# Mutating a nanobody against a bacterial PilZ domain-containing protein

The target, a bacterial PilZ domain-containing protein: MTEERRREIRPESLNLLDYLVVDKEGKQGEYSMGRTINVSEGGVLIETHLPLALGQQVMLTMGLKDELVDVMGRVVHTKTVAERHQSGIEFFHVAQYDKKAISHYVKAFHKLYPETRNQPLY

The starting nanobody (VHH): EVQLLESGGGLVQPGGSLRLSCAASGRTSSLFSMGWFRQAPGKGREFVATIYVVTGVTYYGDSVKGRFTISRDNSKNTAYLQMNSLRAEDTAVYYCAAAEKYSSDRYSEESYDYWGQGTQVTVSS

The predicted pose of the binder on its target:
Amino acid sequence: MTEERRREIRPESLNLLDYLVVDKEGKQGEYSMGRTINVSEGGVLIETHLPLALGQQVMLTMGLKDELVDVMGRVVHTKTVAERHQSGIEFFHVAQYDKKAISHYVKAFHKLYPETRNQPLY
Amino acid sequence: EVQLLESGGGLVQPGGSLRLSCAASGRTSSLFSMGWFRQAPGKGREFVATIYVVTGVTYYGDSVKGRFTISRDNSKNTAYLQMNSLRAEDTAVYYCAAAEKYSSDRYSEESYDYWGQGTQVTVSS
């Protein structure tokens, strides 16, 4: 019996991501949550309950718990698999201040999910 | 529109603490961020801190990081700046600021649409 394996580590601590739809004028829209499938310095593959559209801008809340930053991205790829909506999001306008937090998150994510290191985002 | 009203400024000794408040009124549901700038005599306005309203993510200027904490009470539409370990160089007029839109340059005063009247903080021994 693997009782320790049965208790799920709270998955939202590293592989849950909030996103906020932001239009091209910077006005905020829908705020929701998705699951990080993979991440890199330049983008993320996220799974959401509702589909995102190609070209849509979203602000992603990323990082380790004491190092969260909001990063703007644009949806450049979409795919639906068994009712799950996956979106490849390319980051843009990443402030220099935010790059360190993103890098730390990326390293931590790949350490926890080593099978993701060499997979393309989309 | 949005009006901002600061309070909590005053005179404090070095090493002391002070908490500023900024109450927002009007069309506050459209706010993207609330933050603080400060202006010492003879200097330009310096970014202190901002909080993104929906996400709760906070950003700090280098000179205050680790000493100041910005927070927000959504039910009161009020942002707070907890200032600890105060130093003489923290002496300034502190201005509350708010923005309706995302801007990649959150550190620039041009990215903010609404401003309070300012509250004086004086750190003196």

Residues are numbered sequentially along each chain, not by an antibody scheme. All structures and effects on binding described here are computed, not measured in a laboratory.

The site spans target strands (L20, Y31, M59, V69, D70, M72), loops (G26, Q28, L68) and a helix (Y97, D98). The nanobody's CDR1 lies by L20 and Q28, CDR2 gathers around D70, and CDR3 reaches from G26 to the helix. Each round mutates the running best, initially the starting nanobody.

## Round 1: R106Q

In CDR3, R106 forms a salt bridge with the target's D98. Is R106Q likely to harm binding?

Result: Yes, it is predicted to be harmful. Q106 has no lasting contact with the target. Glutamine is polar but neutral, so the loss of positive charge near D98 is a plausible cause.

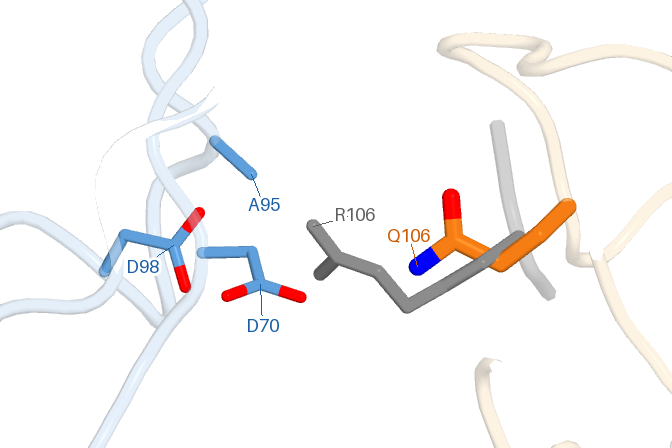
R106Q near target D70, A95 and D98, with the old side chain in gray, the new one in orange and target residues in blue. Only one of the repeated predictions is pictured each time, with dashes for its possible hydrogen bonds; the text goes by what most predictions agree on, which may be fewer bonds.

## Round 2: F32Y

F32 in CDR1 rests against the target's L20, Q28 and M59. Is the F32Y variant expected to bind worse?

Result: Yes, far worse, and the complex cannot be modelled with confidence. The added hydroxyl may be too bulky or too polar beside the greasy leucine and methionine.

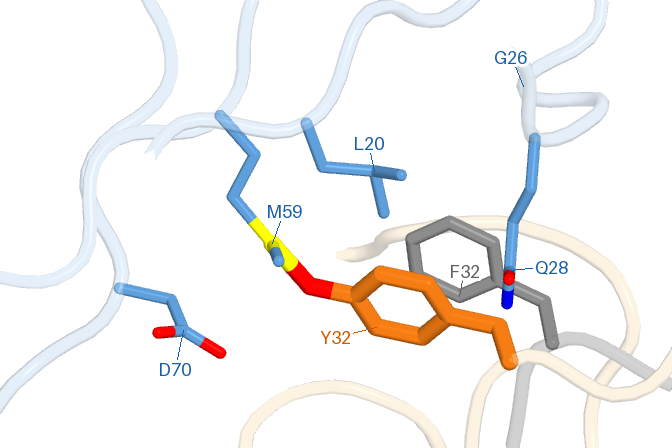
F32Y with target L20, G26, Q28, M59 and D70.

## Round 3: F32I

Isoleucine replaces the same ring against target L20, Q28 and M59. Is F32I predicted to be the better binder?

Result: No, it is predicted to be far worse, with no reliable placement on the target. Hydrophobicity alone seems insufficient: a short, branched side chain probably cannot fill the space as a flat ring does.

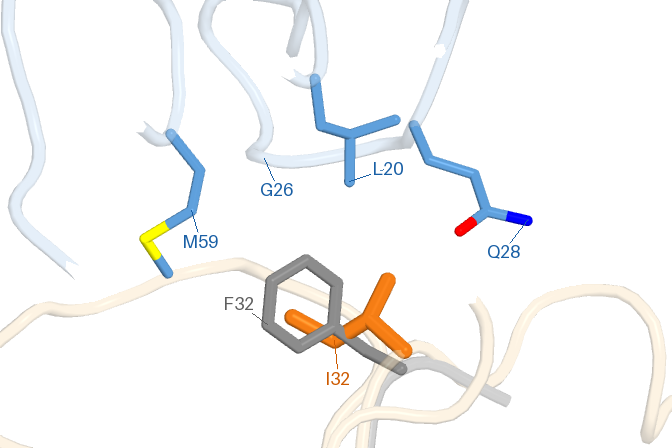
F32I with target L20, G26, Q28 and M59.

## Round 4: Y102F

Y102 in CDR3 lies against target G26, M59 and M72, and its backbone hydrogen-bonds to that of G26. Does Y102F retain less predicted affinity than the running best?

Result: Yes, it retains less. F102 keeps the methionines but loses G26, and the nanobody shifts. Its F32 gains target V22, V54 gains L20 and S104 bonds to the H93 backbone, while V57 loses V69. The hydroxyl may help position the loop, since removing it disturbs a backbone bond indirectly.

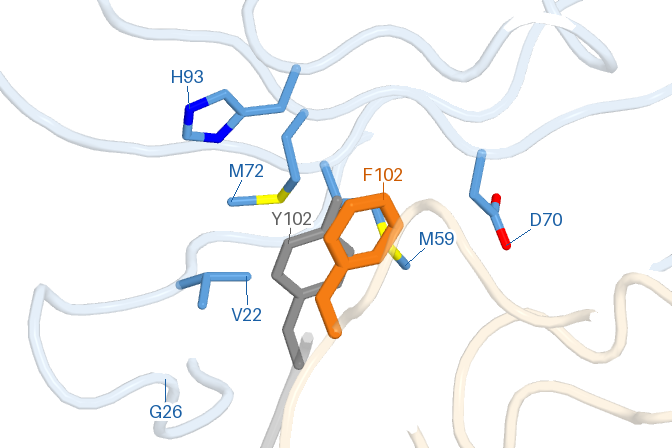
Y102F with target V22, G26, M59, D70, M72 and H93.

## Round 5: Y107W

Y107 in CDR3 leans on Y97 of the target helix. Is Y107W likely to be harmful to binding?

Result: No, it is likely neutral, and the running best stays. W107 gives up Y97 and only grazes target A95, suggesting that the original ring contact contributes little.

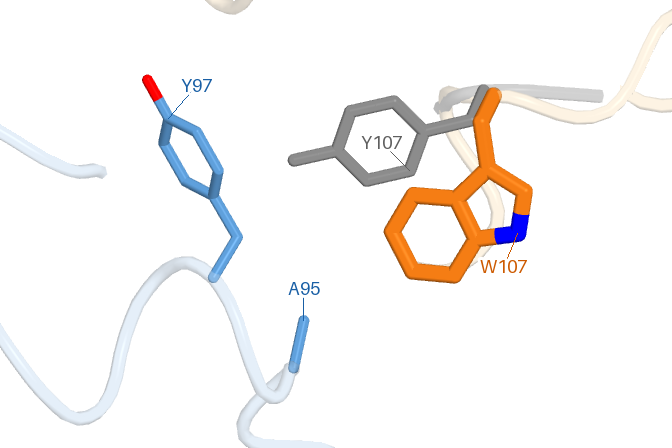
Y107W with target A95 and Y97.

## Round 6: S29L

S29 in CDR1 just brushes the target's Q28. Is the S29L variant expected to bind worse?

Result: No, about equally, so it is not kept. Leucine also only skims Q28. At this edge of the interface, a larger hydrophobic group apparently finds nothing to bury itself against.

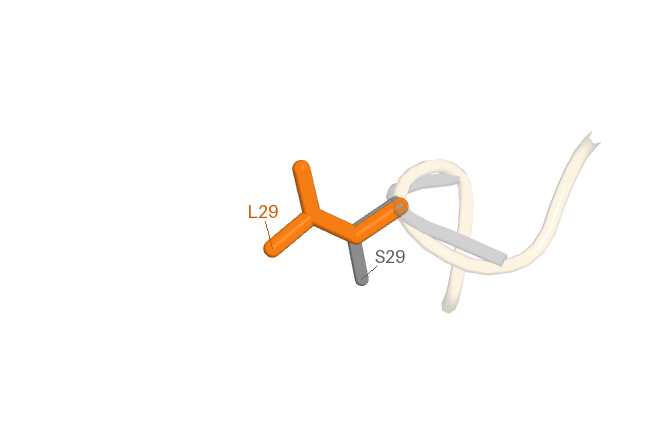
S29L, with the old binder laid onto the new pose and no target residue close enough to draw.

## Round 7: Y59F

Y59 in CDR2 hydrogen-bonds to the backbone of target D70. Is Y59F predicted to bind better?

Result: No, it is predicted to be far worse, and how it sits on the target becomes uncertain. Only the hydroxyl is removed, which points to its hydrogen bond as an important anchor.

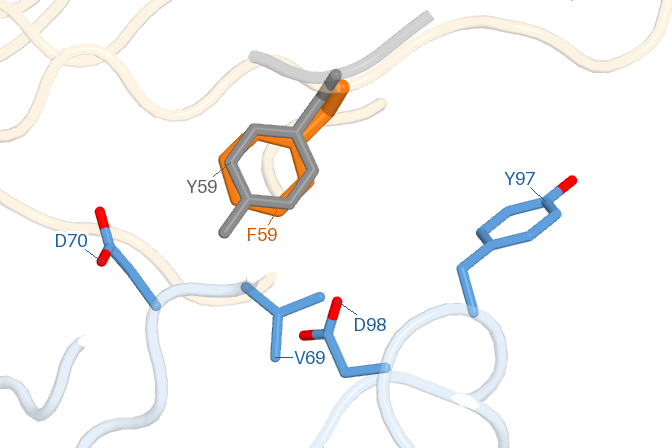
Y59F with target V69, D70, Y97 and D98.

## Round 8: R106K

Lysine replaces the arginine that pairs with target D98. Does R106K retain less predicted affinity than the running best?

Result: No, it retains about the same, and arginine stays. K106 forms no persistent salt bridge, yet glutamine fares worse here. A positive charge near the acidic D98 may therefore help even without a fixed pairing.

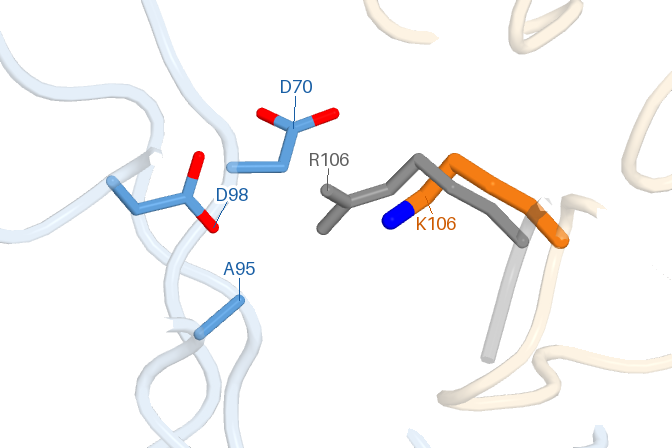
R106K with target D70, A95 and D98.

## Round 9: Y107H

Histidine replaces the tyrosine lying against target Y97. Is Y107H likely to hurt binding?

Result: No, it is likely neutral and is not carried forward. H107 still touches Y97. Smaller and larger rings both pass here, so ring size seems unimportant.

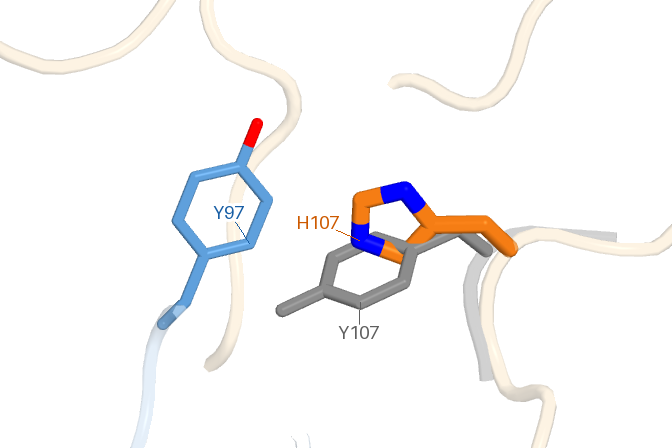
Y107H with target Y97.

## Round 10: Y102L

Leucine replaces the tyrosine that meets target G26, M59 and M72. Is the Y102L variant expected to bind worse?

Result: Yes, far worse, and no dependable binding arrangement emerges. Phenylalanine costs less, suggesting that a broad aromatic face against the methionines matters in addition to the hydroxyl.

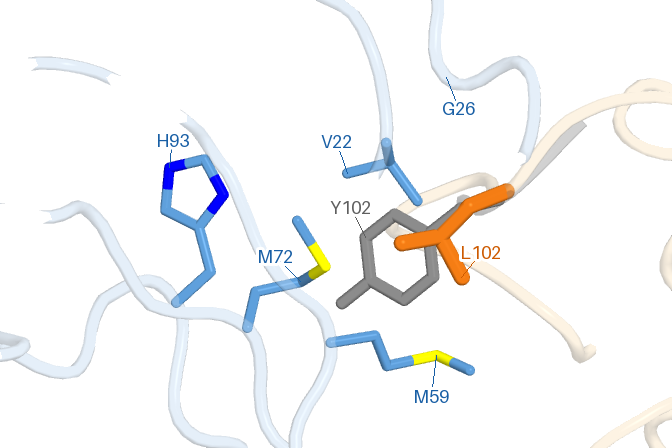
Y102L with target V22, G26, M59, M72 and H93.

## Round 11: K101H

K101 in CDR3 sits against the target's G26. Is K101H predicted to be the better binder?

Result: No, it is predicted to be worse. H101 still touches G26, so the contacts do not explain the drop. One possibility is that lysine's charge suits a target loop carrying the acidic E25.

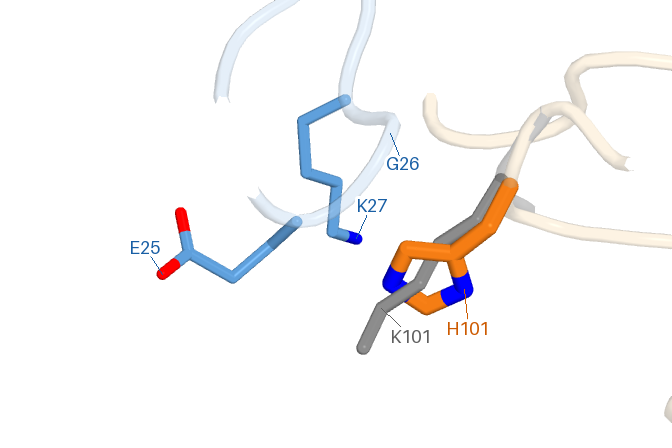
K101H with target E25, G26 and K27.

## Round 12: Y59D

Aspartate replaces the tyrosine bonded to the target's D70 backbone. Does Y59D retain less predicted affinity than the running best?

Result: Yes, it retains less. D59 holds no stable contact, and the nanobody's L31 loses its backbone hydrogen bond to target Q28. Like phenylalanine, aspartate lacks the hydroxyl that seems to anchor this position. The contacts do not show why it costs less than phenylalanine.

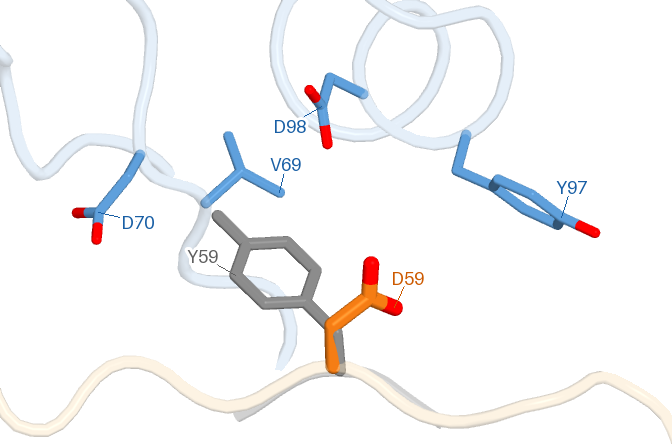
Y59D with target V69, D70, Y97 and D98.

## Round 13: E100D

E100 in CDR3 has no consistent contact with the target. Is E100D likely to be harmful to binding?

Result: No, it is likely beneficial, and it becomes the running best. D100 makes a salt bridge and a backbone hydrogen bond with target K27. The nanobody's Y59 gains a further hydrogen bond to D70, while L31 loses its bond to Q28. The charge is unchanged, so the shorter side chain probably places it better or helps the loop settle.

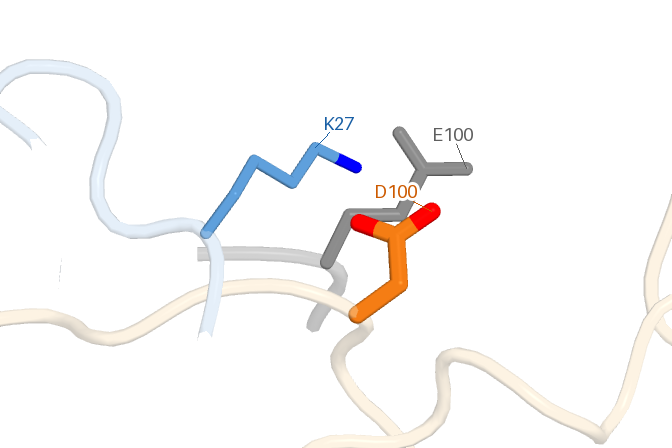
E100D with target K27.

## Round 14: V57A

V57 in CDR2 nestles against target L68, V69 and D70. With E100D in place, is the V57A variant expected to bind worse?

Result: Yes, far worse. A57 makes only glancing contact with D70. The nanobody's Y59 loses its extra bond to D70, though L31 regains Q28. Alanine probably leaves a gap where valine's methyl groups cover this strand and the adjoining loop.

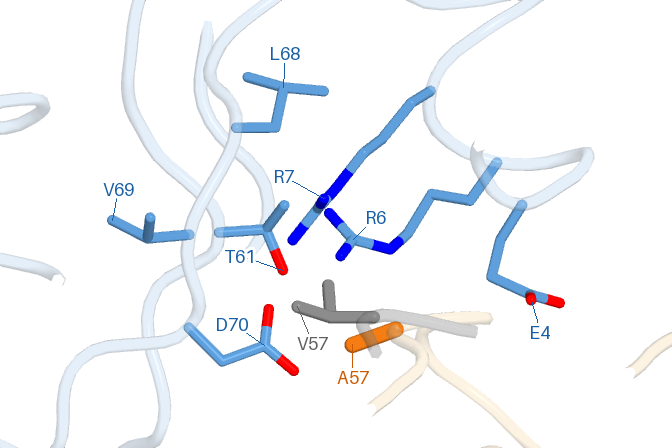
V57A with target E4, R6, R7, T61, L68, V69 and D70.

## Round 15: R106N

R106 still forms its salt bridge with target D98. Is R106N predicted to bind better than the running best?

Result: No, it is predicted to be worse. N106 finds no regular partner, and again Y59 loses its extra bond to target D70 as L31 regains Q28. Asparagine is neutral like glutamine, which supports a role for the charge.

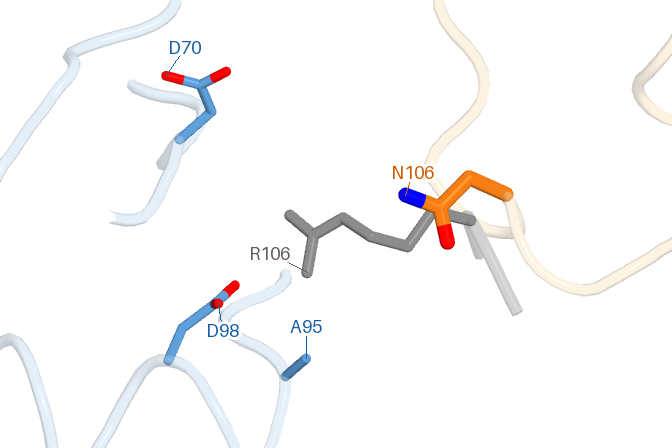
R106N with target D70, A95 and D98.

## Round 16: R106H

Histidine now replaces the arginine paired with target D98. Does R106H retain less predicted affinity than the running best?

Result: Yes, far less. H106 keeps no firm contact, the nanobody shifts, and Y59 loses its extra bond to target D70. Histidine is mostly uncharged at neutral pH, and its rigid ring may also fit poorly.

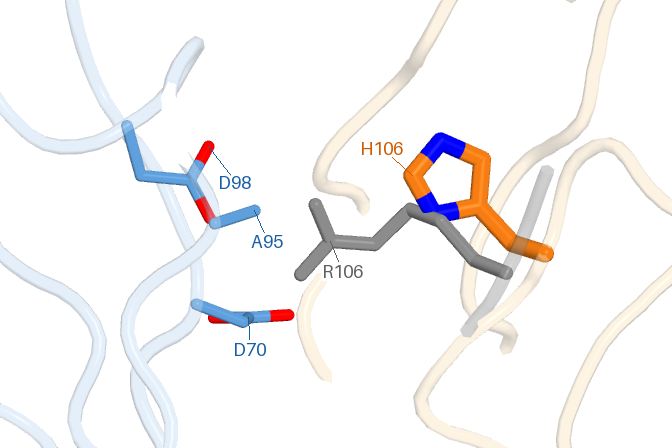
R106H with target D70, A95 and D98.

## Round 17: Y107R

In the running best, which carries E100D, Y107 no longer touches the target steadily. Is Y107R likely to harm binding?

Result: No, it is likely beneficial, and it becomes the running best. R107 lies against target Y97. The nanobody's L31 recovers its bond to Q28, while V57 loses V69. Arginine can stack its charged end on an aromatic ring, and extra positive charge near D98 may help, although R107 makes no salt bridge.

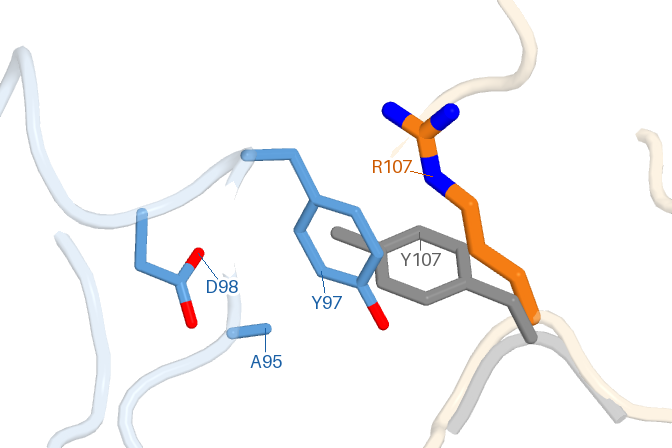
Y107R with target A95, Y97 and D98.

## The resulting design

The best design overall is E100D+Y107R: EVQLLESGGGLVQPGGSLRLSCAASGRTSSLFSMGWFRQAPGKGREFVATIYVVTGVTYYGDSVKGRFTISRDNSKNTAYLQMNSLRAEDTAVYYCAAADKYSSDRRSEESYDYWGQGTQVTVSS

It is predicted to bind far better than the start, with a confidently modelled interface. CDR3 now engages the helix more broadly: D105 hydrogen-bonds to target Y97, R106 and R107 lie against that ring, and R106 keeps D98 while also bonding to the D70 backbone. S104 touches target H93. D100's contacts with K27 do not persist in this model, so that salt bridge may not be the whole reason for its benefit.

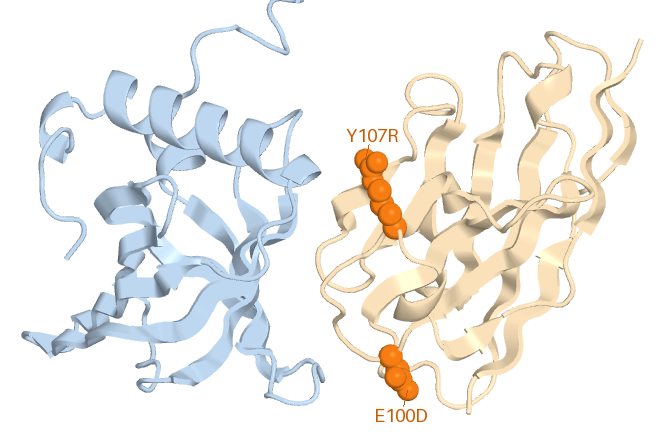
The whole final complex, with the target in pale blue, the binder in pale orange and the side chains that differ from the start as orange spheres.

## What this target wants from a binder

The predictions favor a closely fitted core: phenylalanine at binder position 32 against target L20 and M59, tyrosine at 102 by G26 and M72, valine at 57 by L68, and tyrosine at 59 bonding to D70. The binder's Y52, V54 and T55 also contact the strands, but their importance is untested.

Around this core, the predictions favor a positive side chain at 106 near target D98, arginine at 107 against Y97, lysine over histidine at 101, and aspartate over glutamate at 100.

They disfavor swapping the rings at 32 or 102 for aliphatic side chains, adding a hydroxyl at 32, removing one at 59 or 102, shrinking 57, and neutralizing 106. Leucine at 29 and tryptophan or histidine at 107 bring no predicted gain.